Target, a DUF4314 domain-containing protein: MYFPDRKIVERVKEQYPEGSRVELIHMEDPYRIEMTAGLKGTVTSVDDTGTIHVHWDNGCCLGVVYGEDSCKKLDTVKVICYNDEETWDSRDDAMEFYLKAMASSEGSEQSRYAKIVSELAMGKAVCTDSEE

Starting design, a 77-residue minibinder: QRRLINLTPEVYENLAIAAAAIADRKPRLRLLIFRFIARSDLSRDERSRILRDFYERYRPYFEGTPEYAEVRRLVAQ

Predicted complex (target, then binder):
Amino acid sequence: MYFPDRKIVERVKEQYPEGSRVELIHMEDPYRIEMTAGLKGTVTSVDDTGTIHVHWDNGCCLGVVYGEDSCKKLDTVKVICYNDEETWDSRDDAMEFYLKAMASSEGSEQSRYAKIVSELAMGKAVCTDSEE
Amino acid sequence: QRRLINLTPEVYENLAIAAAAIADRKPRLRLLIFRFIARSDLSRDERSRILRDFYERYRPYFEGTPEYAEVRRLVAQ
Repeated sequence: MYFPDRKIVERVKEQYPEGSRVELIHMEDPYRIEMTAGLKGTVTSVDDTGTIHVHWDNGCCLGVVYGEDSCKKLDTVKVICYNDEETWDSRDDAMEFYLKAMASSEGSEQSRYAKIVSELAMGKAVCTDSEE
Repeated sequence: QRRLINLTPEVYENLAIAAAAIADRKPRLRLLIFRFIARSDLSRDERSRILRDFYERYRPYFEGTPEYAEVRRLVAQ
């Protein structure tokens, strides 16, 4: 059985901390038809073999095995607007939404949406409509 | 949408920050920002100054993209 070396495992652990959102690219398991490309999930851990353990949104808990399966890390972002927290799996989708909301609003509401747009564009992990 | 967008200087500044921060791999989003500035209720002189400044500053990021012709039209207004 091939095991990736320690440096590779440590790199995978750094890339996929617990709570990371991922998208399945390929699963080498022909008996799990529910495990299709595009499925999203949340990383629960990375073990010493480099397997990324994921709680998939369909309820499955299958791991992504180094060298056999593949996934990609999603550019997720948290947005806090009017004290409501939302998680977006796509920063670009969030940015387009808030640009359009800004364009159809006025006054303080517009200012809040524009602030969120600027924070999204700067790459912040948590984007807010006001300074705290 | 045909109506002018009511933009305050604060909103404009945040849009400028966003346009500057977006990587050159996102010309569609940057074009969307220019479109909103062009539809703003800022004075004609202010809109023209802002659009020209953005165009000159970010021209290398638009050349060779499908959005380039539209940006040039917006700046020429």

The site lay mainly on helices between target residues D92 and M122. It offered a nonpolar surface formed by M95, L99, M102, A103, A114, V117, A121 and M122, bordered by the acidic D92 and E96 and the polar Q110, S111 and S118. The binder met it with its first two helices and neighboring loops. All mutations were in the binder, and all residues numbered above 77 belong to the target. Structures and binding outcomes alike came from computation, and none was measured.

The first variant carried F36K. In the binder's second helix, F36 had rested against target L99, M102 and A103. With this mutation, the binder was predicted to bind worse than the starting design, and it could not be placed on the target with confidence. Lysine probably brought a charge into a nonpolar patch that could not compensate for the loss of surrounding water.

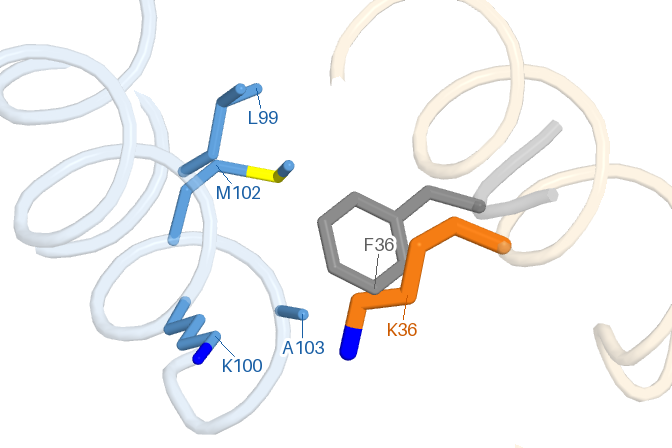
F36K, laid onto the earlier design's pose beside target L99, K100, M102 and A103, with the old side chain gray, the new one orange and target residues blue. Each close-up shows one of several predicted models, with close polar atoms joined by dashes; the text goes by what most predictions agree on, which may be fewer bonds.

F36I replaced the same phenylalanine, over L99, M102 and A103, with isoleucine. Predicted affinity went up, and this variant became the running best. I36 kept the same partners, which suggested that a compact, branched hydrocarbon fitted the patch better than a broad ring.

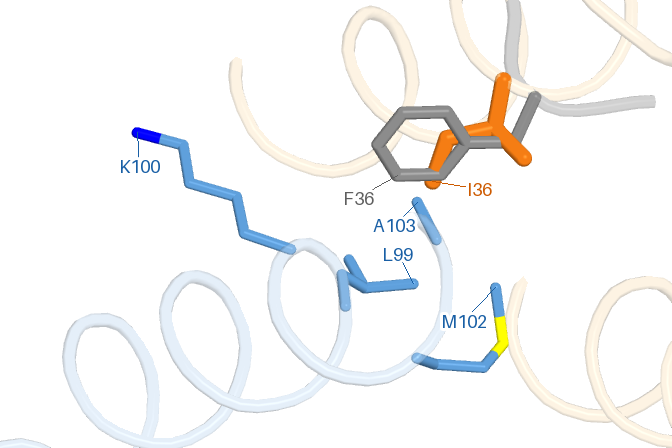
F36I with target L99, K100, M102 and A103.

I5W altered a loop residue near the binder's N terminus that had touched target A103. The variant appeared, in the prediction, to bind less strongly than the running best. No reliable pose emerged, so the cause was uncertain, but tryptophan may have been too bulky for this small contact.

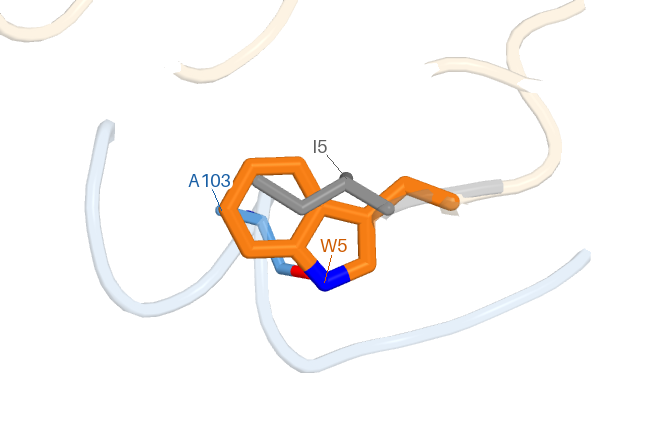
I5W with target A103.

The next variant combined I17V+A18V+L29W+I36L. In the first helix, I17 had contacted target S118, while A18 grazed V117 and A121. In the second, L29 had lain against D92, M95 and E96, and I36 against L99, M102 and A103. Together, these mutations severely impaired predicted binding and left the binder's placement uncertain. Larger side chains at 18 and 29 might have crowded the interface, but no one mutation could be blamed.

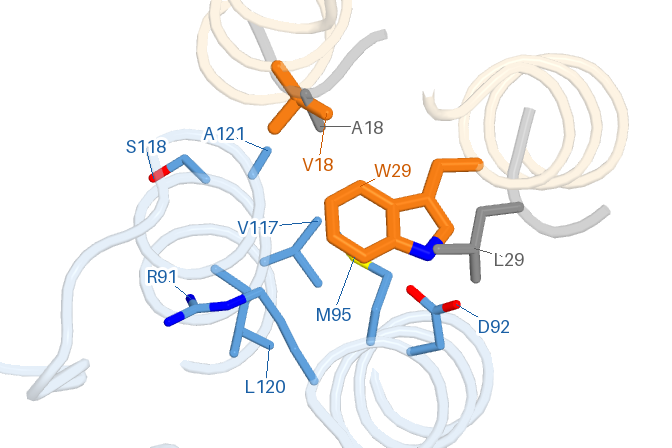
L29W and A18V among target residues including D92, M95, V117 and A121.

V11M lengthened a first-helix side chain that had sat against target M102, Q110 and A114. According to the prediction, it made the binder worse at holding the target. M11 retained those contacts, and binder R3 gained a salt bridge to E106, but the backbone hydrogen bond between binder N6 and Q110 disappeared. The longer side chain may have nudged the adjacent loop out of position, at a cost the salt bridge did not repay.

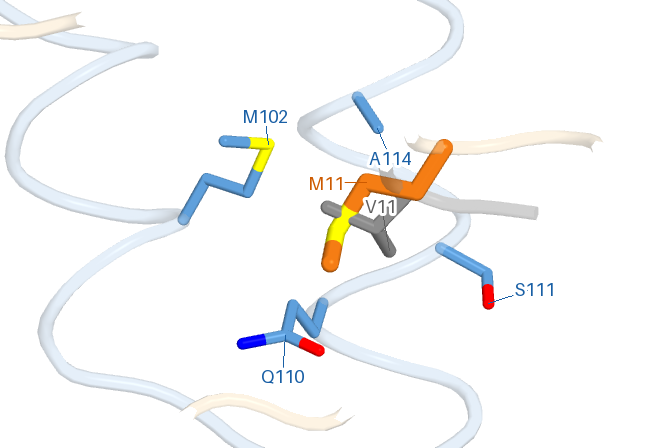
V11M with target M102, Q110, S111 and A114.

In L7F+E10H+I17S+A21M, the original L7 had brushed target M102 and Q110, and E10 had formed a hydrogen bond to S111. I17 had touched S118, and A21 had met A121 and M122. Introducing the set sharply lowered predicted binding, and no dependable complex was obtained. Added bulk, a disrupted hydrogen bond or reduced packing at 17 could each have contributed.

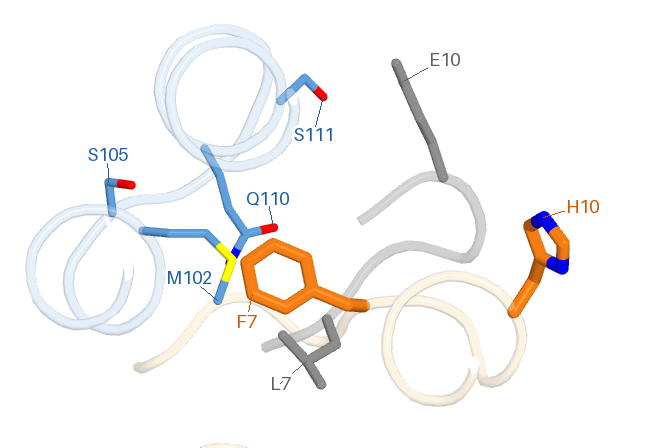
L7F and E10H, laid onto the earlier design's pose, with target M102, S105, Q110 and S111.

A21H changed only the first-helix alanine facing target A121 and M122. Once it was made, the binder was expected to bind better, and the variant became the running best, with F36I retained. H21 touched the same residues as alanine had, so the contacts did not explain the gain, although they showed that a ring could be accommodated.

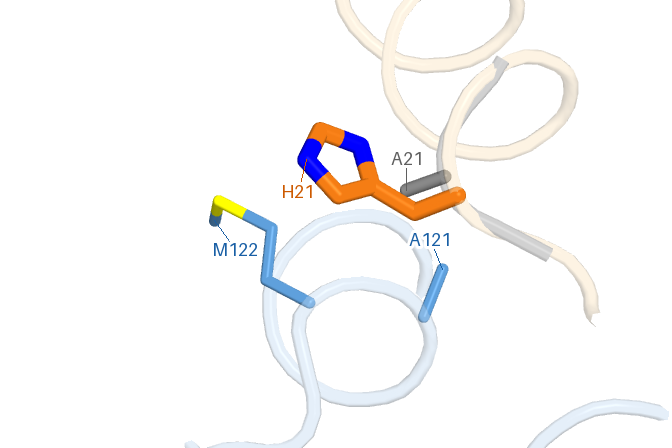
A21H with target A121 and M122.

H21G then removed the side chain that lay against A121 and M122. Predicted affinity stayed about level, and the running best kept H21. Glycine made only a glancing contact with A121. Since it nevertheless matched histidine, packing by the ring was an inadequate explanation for the earlier gain, and position 21 seemed to have no strict size requirement.

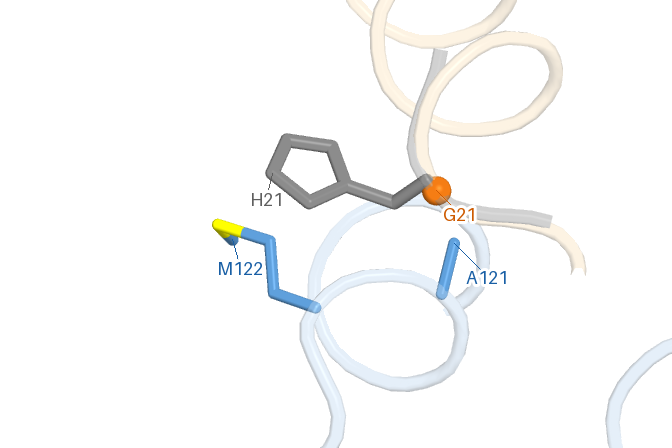
H21G with target A121 and M122.

I36F restored the original phenylalanine in place of the isoleucine contacting target L99, M102 and A103. This variant seemed to bind less strongly than the running best in the prediction. The binder adopted a different pose, with F36 against M102, Q110 and A114. The shift supported the inference that isoleucine fitted the original patch more comfortably.

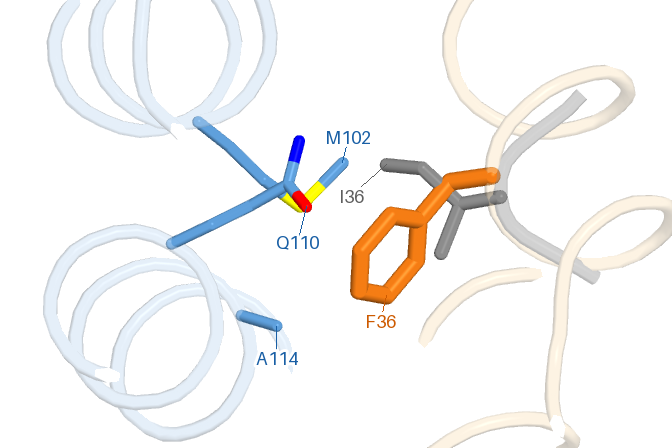
I36F with target M102, Q110 and A114, the old binder laid onto the new pose.

E10R+I17V+A18V+I36F involved both contacting helices. E10 had only skimmed target S111, I17 had met S118 and M122, A18 had lightly touched V117, S118 and A121, and I36 had covered L99, M102 and A103. In this binder, the combination greatly weakened predicted binding and yielded no trustworthy pose. I36F had already been unfavorable alone, but the shares of the other mutations could not be separated.

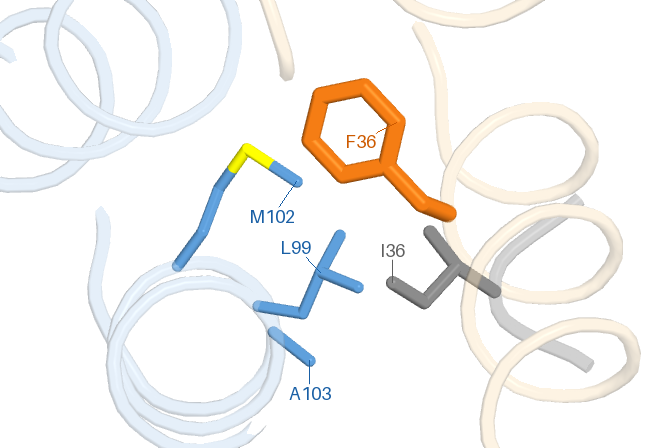
I36F from the combined variant, with target L99, M102 and A103.

Another combination was L15Y+R28E+L29P+I36L. L15 had contacted target M102, and R28 had formed a salt bridge with E96. L29 had adjoined D92, M95 and E96, and I36 had adjoined L99, M102 and A103. The prediction made this variant far worse at holding the target, with no well-defined placement. Glutamate at 28 would be expected to repel E96, and proline at 29 could distort the helix, although neither was tested alone.

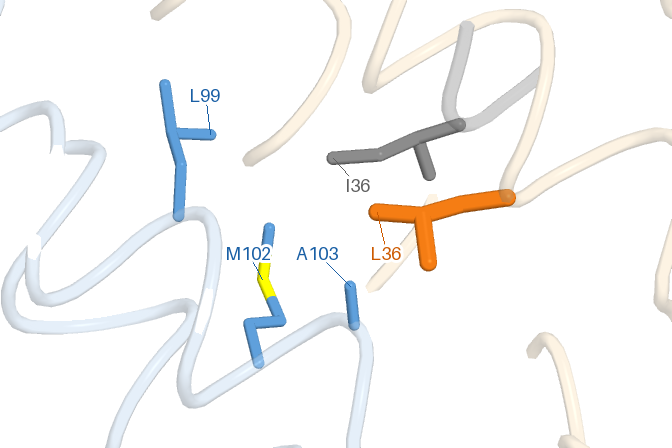
I36L from the combined variant, with target L99, M102 and A103.

I5Y substituted tyrosine for the loop isoleucine beside target A103. Introducing it lowered predicted binding by a large margin. Y5 still touched A103, so the contacts offered little explanation. Taken with I5W, the result suggested that this position favored an aliphatic side chain over a large aromatic one.

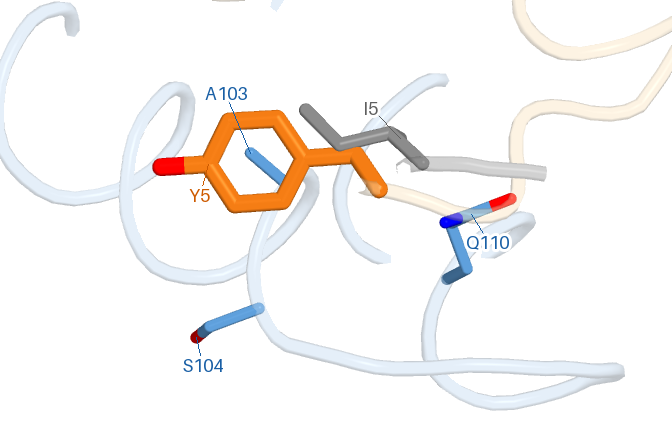
I5Y with target A103, S104 and Q110.

A18R placed arginine in the first helix, where alanine had made slight contact with target V117, S118 and A121. With this mutation, the binder was expected to bind much worse, and its position on the target was unresolved. The light contacts of alanine probably reflected a close approach of the helices, with little room for a long, charged side chain. The two combinations containing A18V were consistent with a tight space, without proving it.

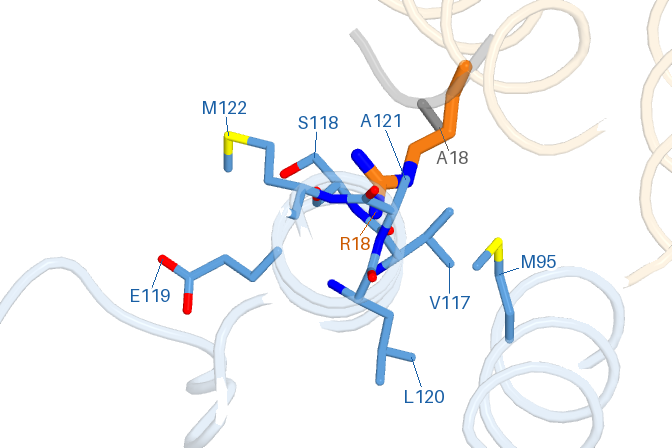
A18R, laid onto the earlier design's pose, among target residues including M95, V117, S118 and A121.

L29A shortened the second-helix leucine that had rested on target D92, M95 and E96. Computed affinity went down. A29 only grazed M95 and L99, and binder I22 also lost its contact with M95. Leucine evidently filled space and may have helped to keep its neighbor seated.

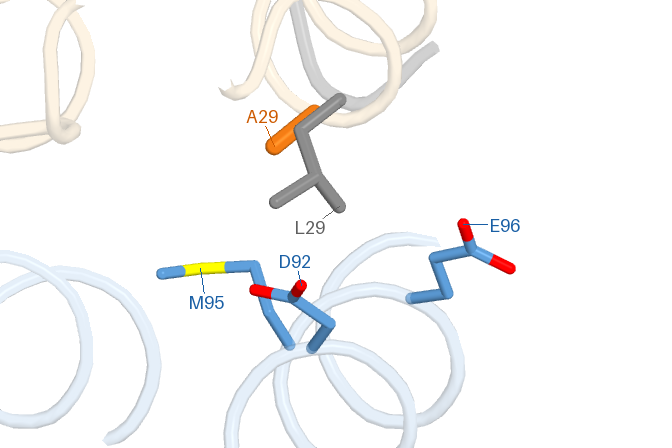
L29A with target D92, M95 and E96.

L29Y instead enlarged that leucine beside D92, M95 and E96. The variant appeared to bind far less strongly than the running best in the model. Y29 kept these partners, reached L99 and formed hydrogen bonds to the side chain and backbone of D92. Elsewhere, however, the binder lost the hydrogen bond from N6 to Q110 and the contacts of V11 with M102 and I22 with M95. The ring probably levered the binder away from its other supports. Position 29 thus seemed to favor a side chain of intermediate size.

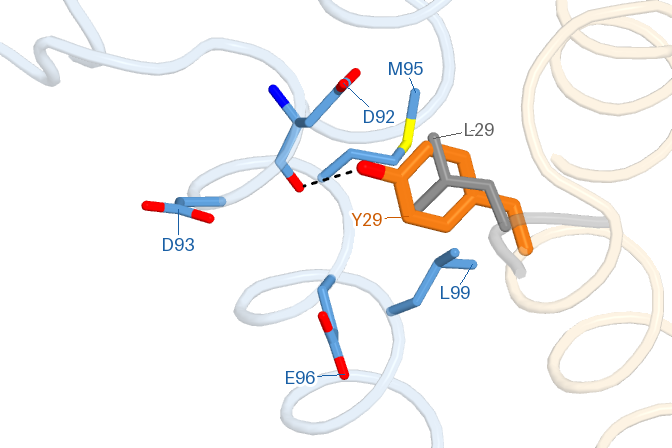
L29Y with target D92, D93, M95, E96 and L99.

N14H changed a first-helix asparagine that had contacted target A114 and S118 and formed a hydrogen bond to S118. When introduced, it improved predicted binding, and it joined F36I and A21H in the running best. H14 preserved these interactions and also reached K115. Histidine probably suited this partly polar surface because it added packing area while remaining able to hydrogen-bond.

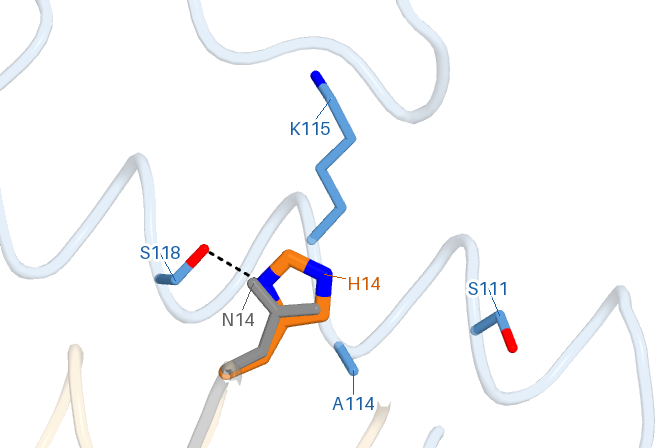
N14H with target S111, A114, K115 and S118.

In I17Y+R30V+E63R+Y68E, only I17 had made steady contact with the target, at S118 and M122. R30 lay in the second helix, E63 in a loop and Y68 in the fourth helix. According to the prediction, the set made the binder better at holding the target, and all four mutations were carried forward. Y17 lay against M122 but no longer S118, and binder I22 gained a contact with A121. The other new residues made no lasting contact. Aromatic rings often pack well with methionine, but effects on the binder's own fold were also possible, and no mutation could be credited individually.

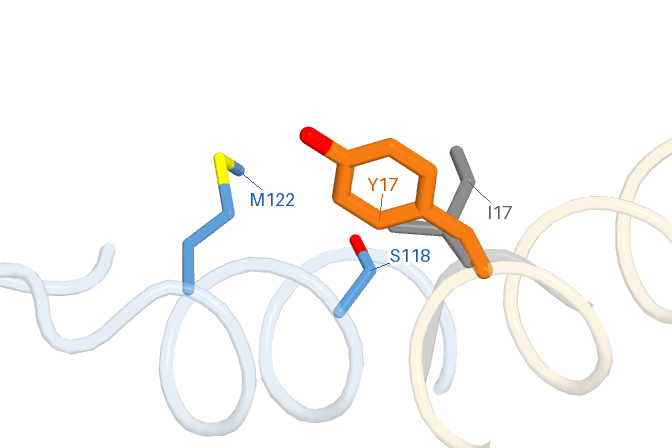
I17Y with target S118 and M122.

L32I exchanged the second-helix leucine against target E96 and L99 for its isomer. Introducing it left predicted binding about unchanged, and the running best kept L32. I32 met the same residues, suggesting that this position tolerated either pattern of branching.

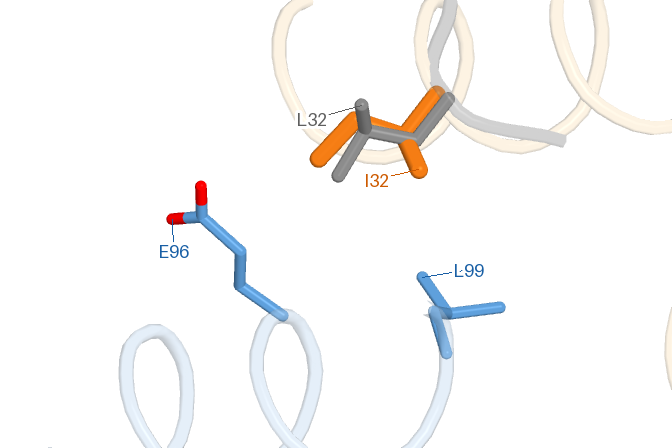
L32I with target E96 and L99.

The best design overall therefore carried N14H+I17Y+A21H+R30V+F36I+E63R+Y68E. It was predicted to bind far better than the starting design, with a confidently modelled interface.

Final design: QRRLINLTPEVYEHLAYAAAHIADRKPRLVLLIFRIIARSDLSRDERSRILRDFYERYRPYFRGTPEEAEVRRLVAQ

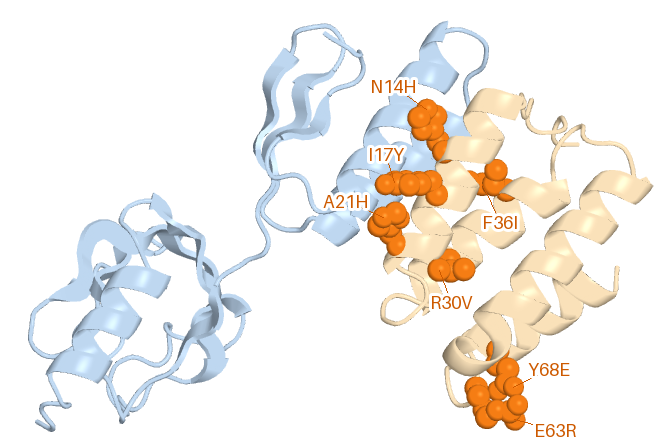
The whole final complex, with the target pale blue, the binder pale orange and the side chains that differ from the start shown as orange spheres.

For this target, the predictions favored aliphatic side chains of moderate size along the nonpolar surface. Binder I36 covered target L99, M102 and A103, L29 met M95, leucine or isoleucine at 32 met L99, V11 met M102, and I5 met A103. L15, I22 and I33 completed this surface, although none was varied alone. Near S118, the predictions favored histidine at 14, which combined packing with a hydrogen bond. Y17 and H21 faced M122, but the contribution of Y17 was not isolated, and glycine served about as well at 21. The best design also retained salt bridges from K26 to D92 and from R28 to E96, and the backbone hydrogen bond from N6 to Q110.

The predictions disfavored large aromatic residues at 5, lysine or phenylalanine at 36, methionine at 11, and either alanine or tyrosine at 29. They also argued for keeping 18 small and uncharged. New hydrogen bonds or salt bridges did not ensure better predicted binding when established contacts were lost elsewhere.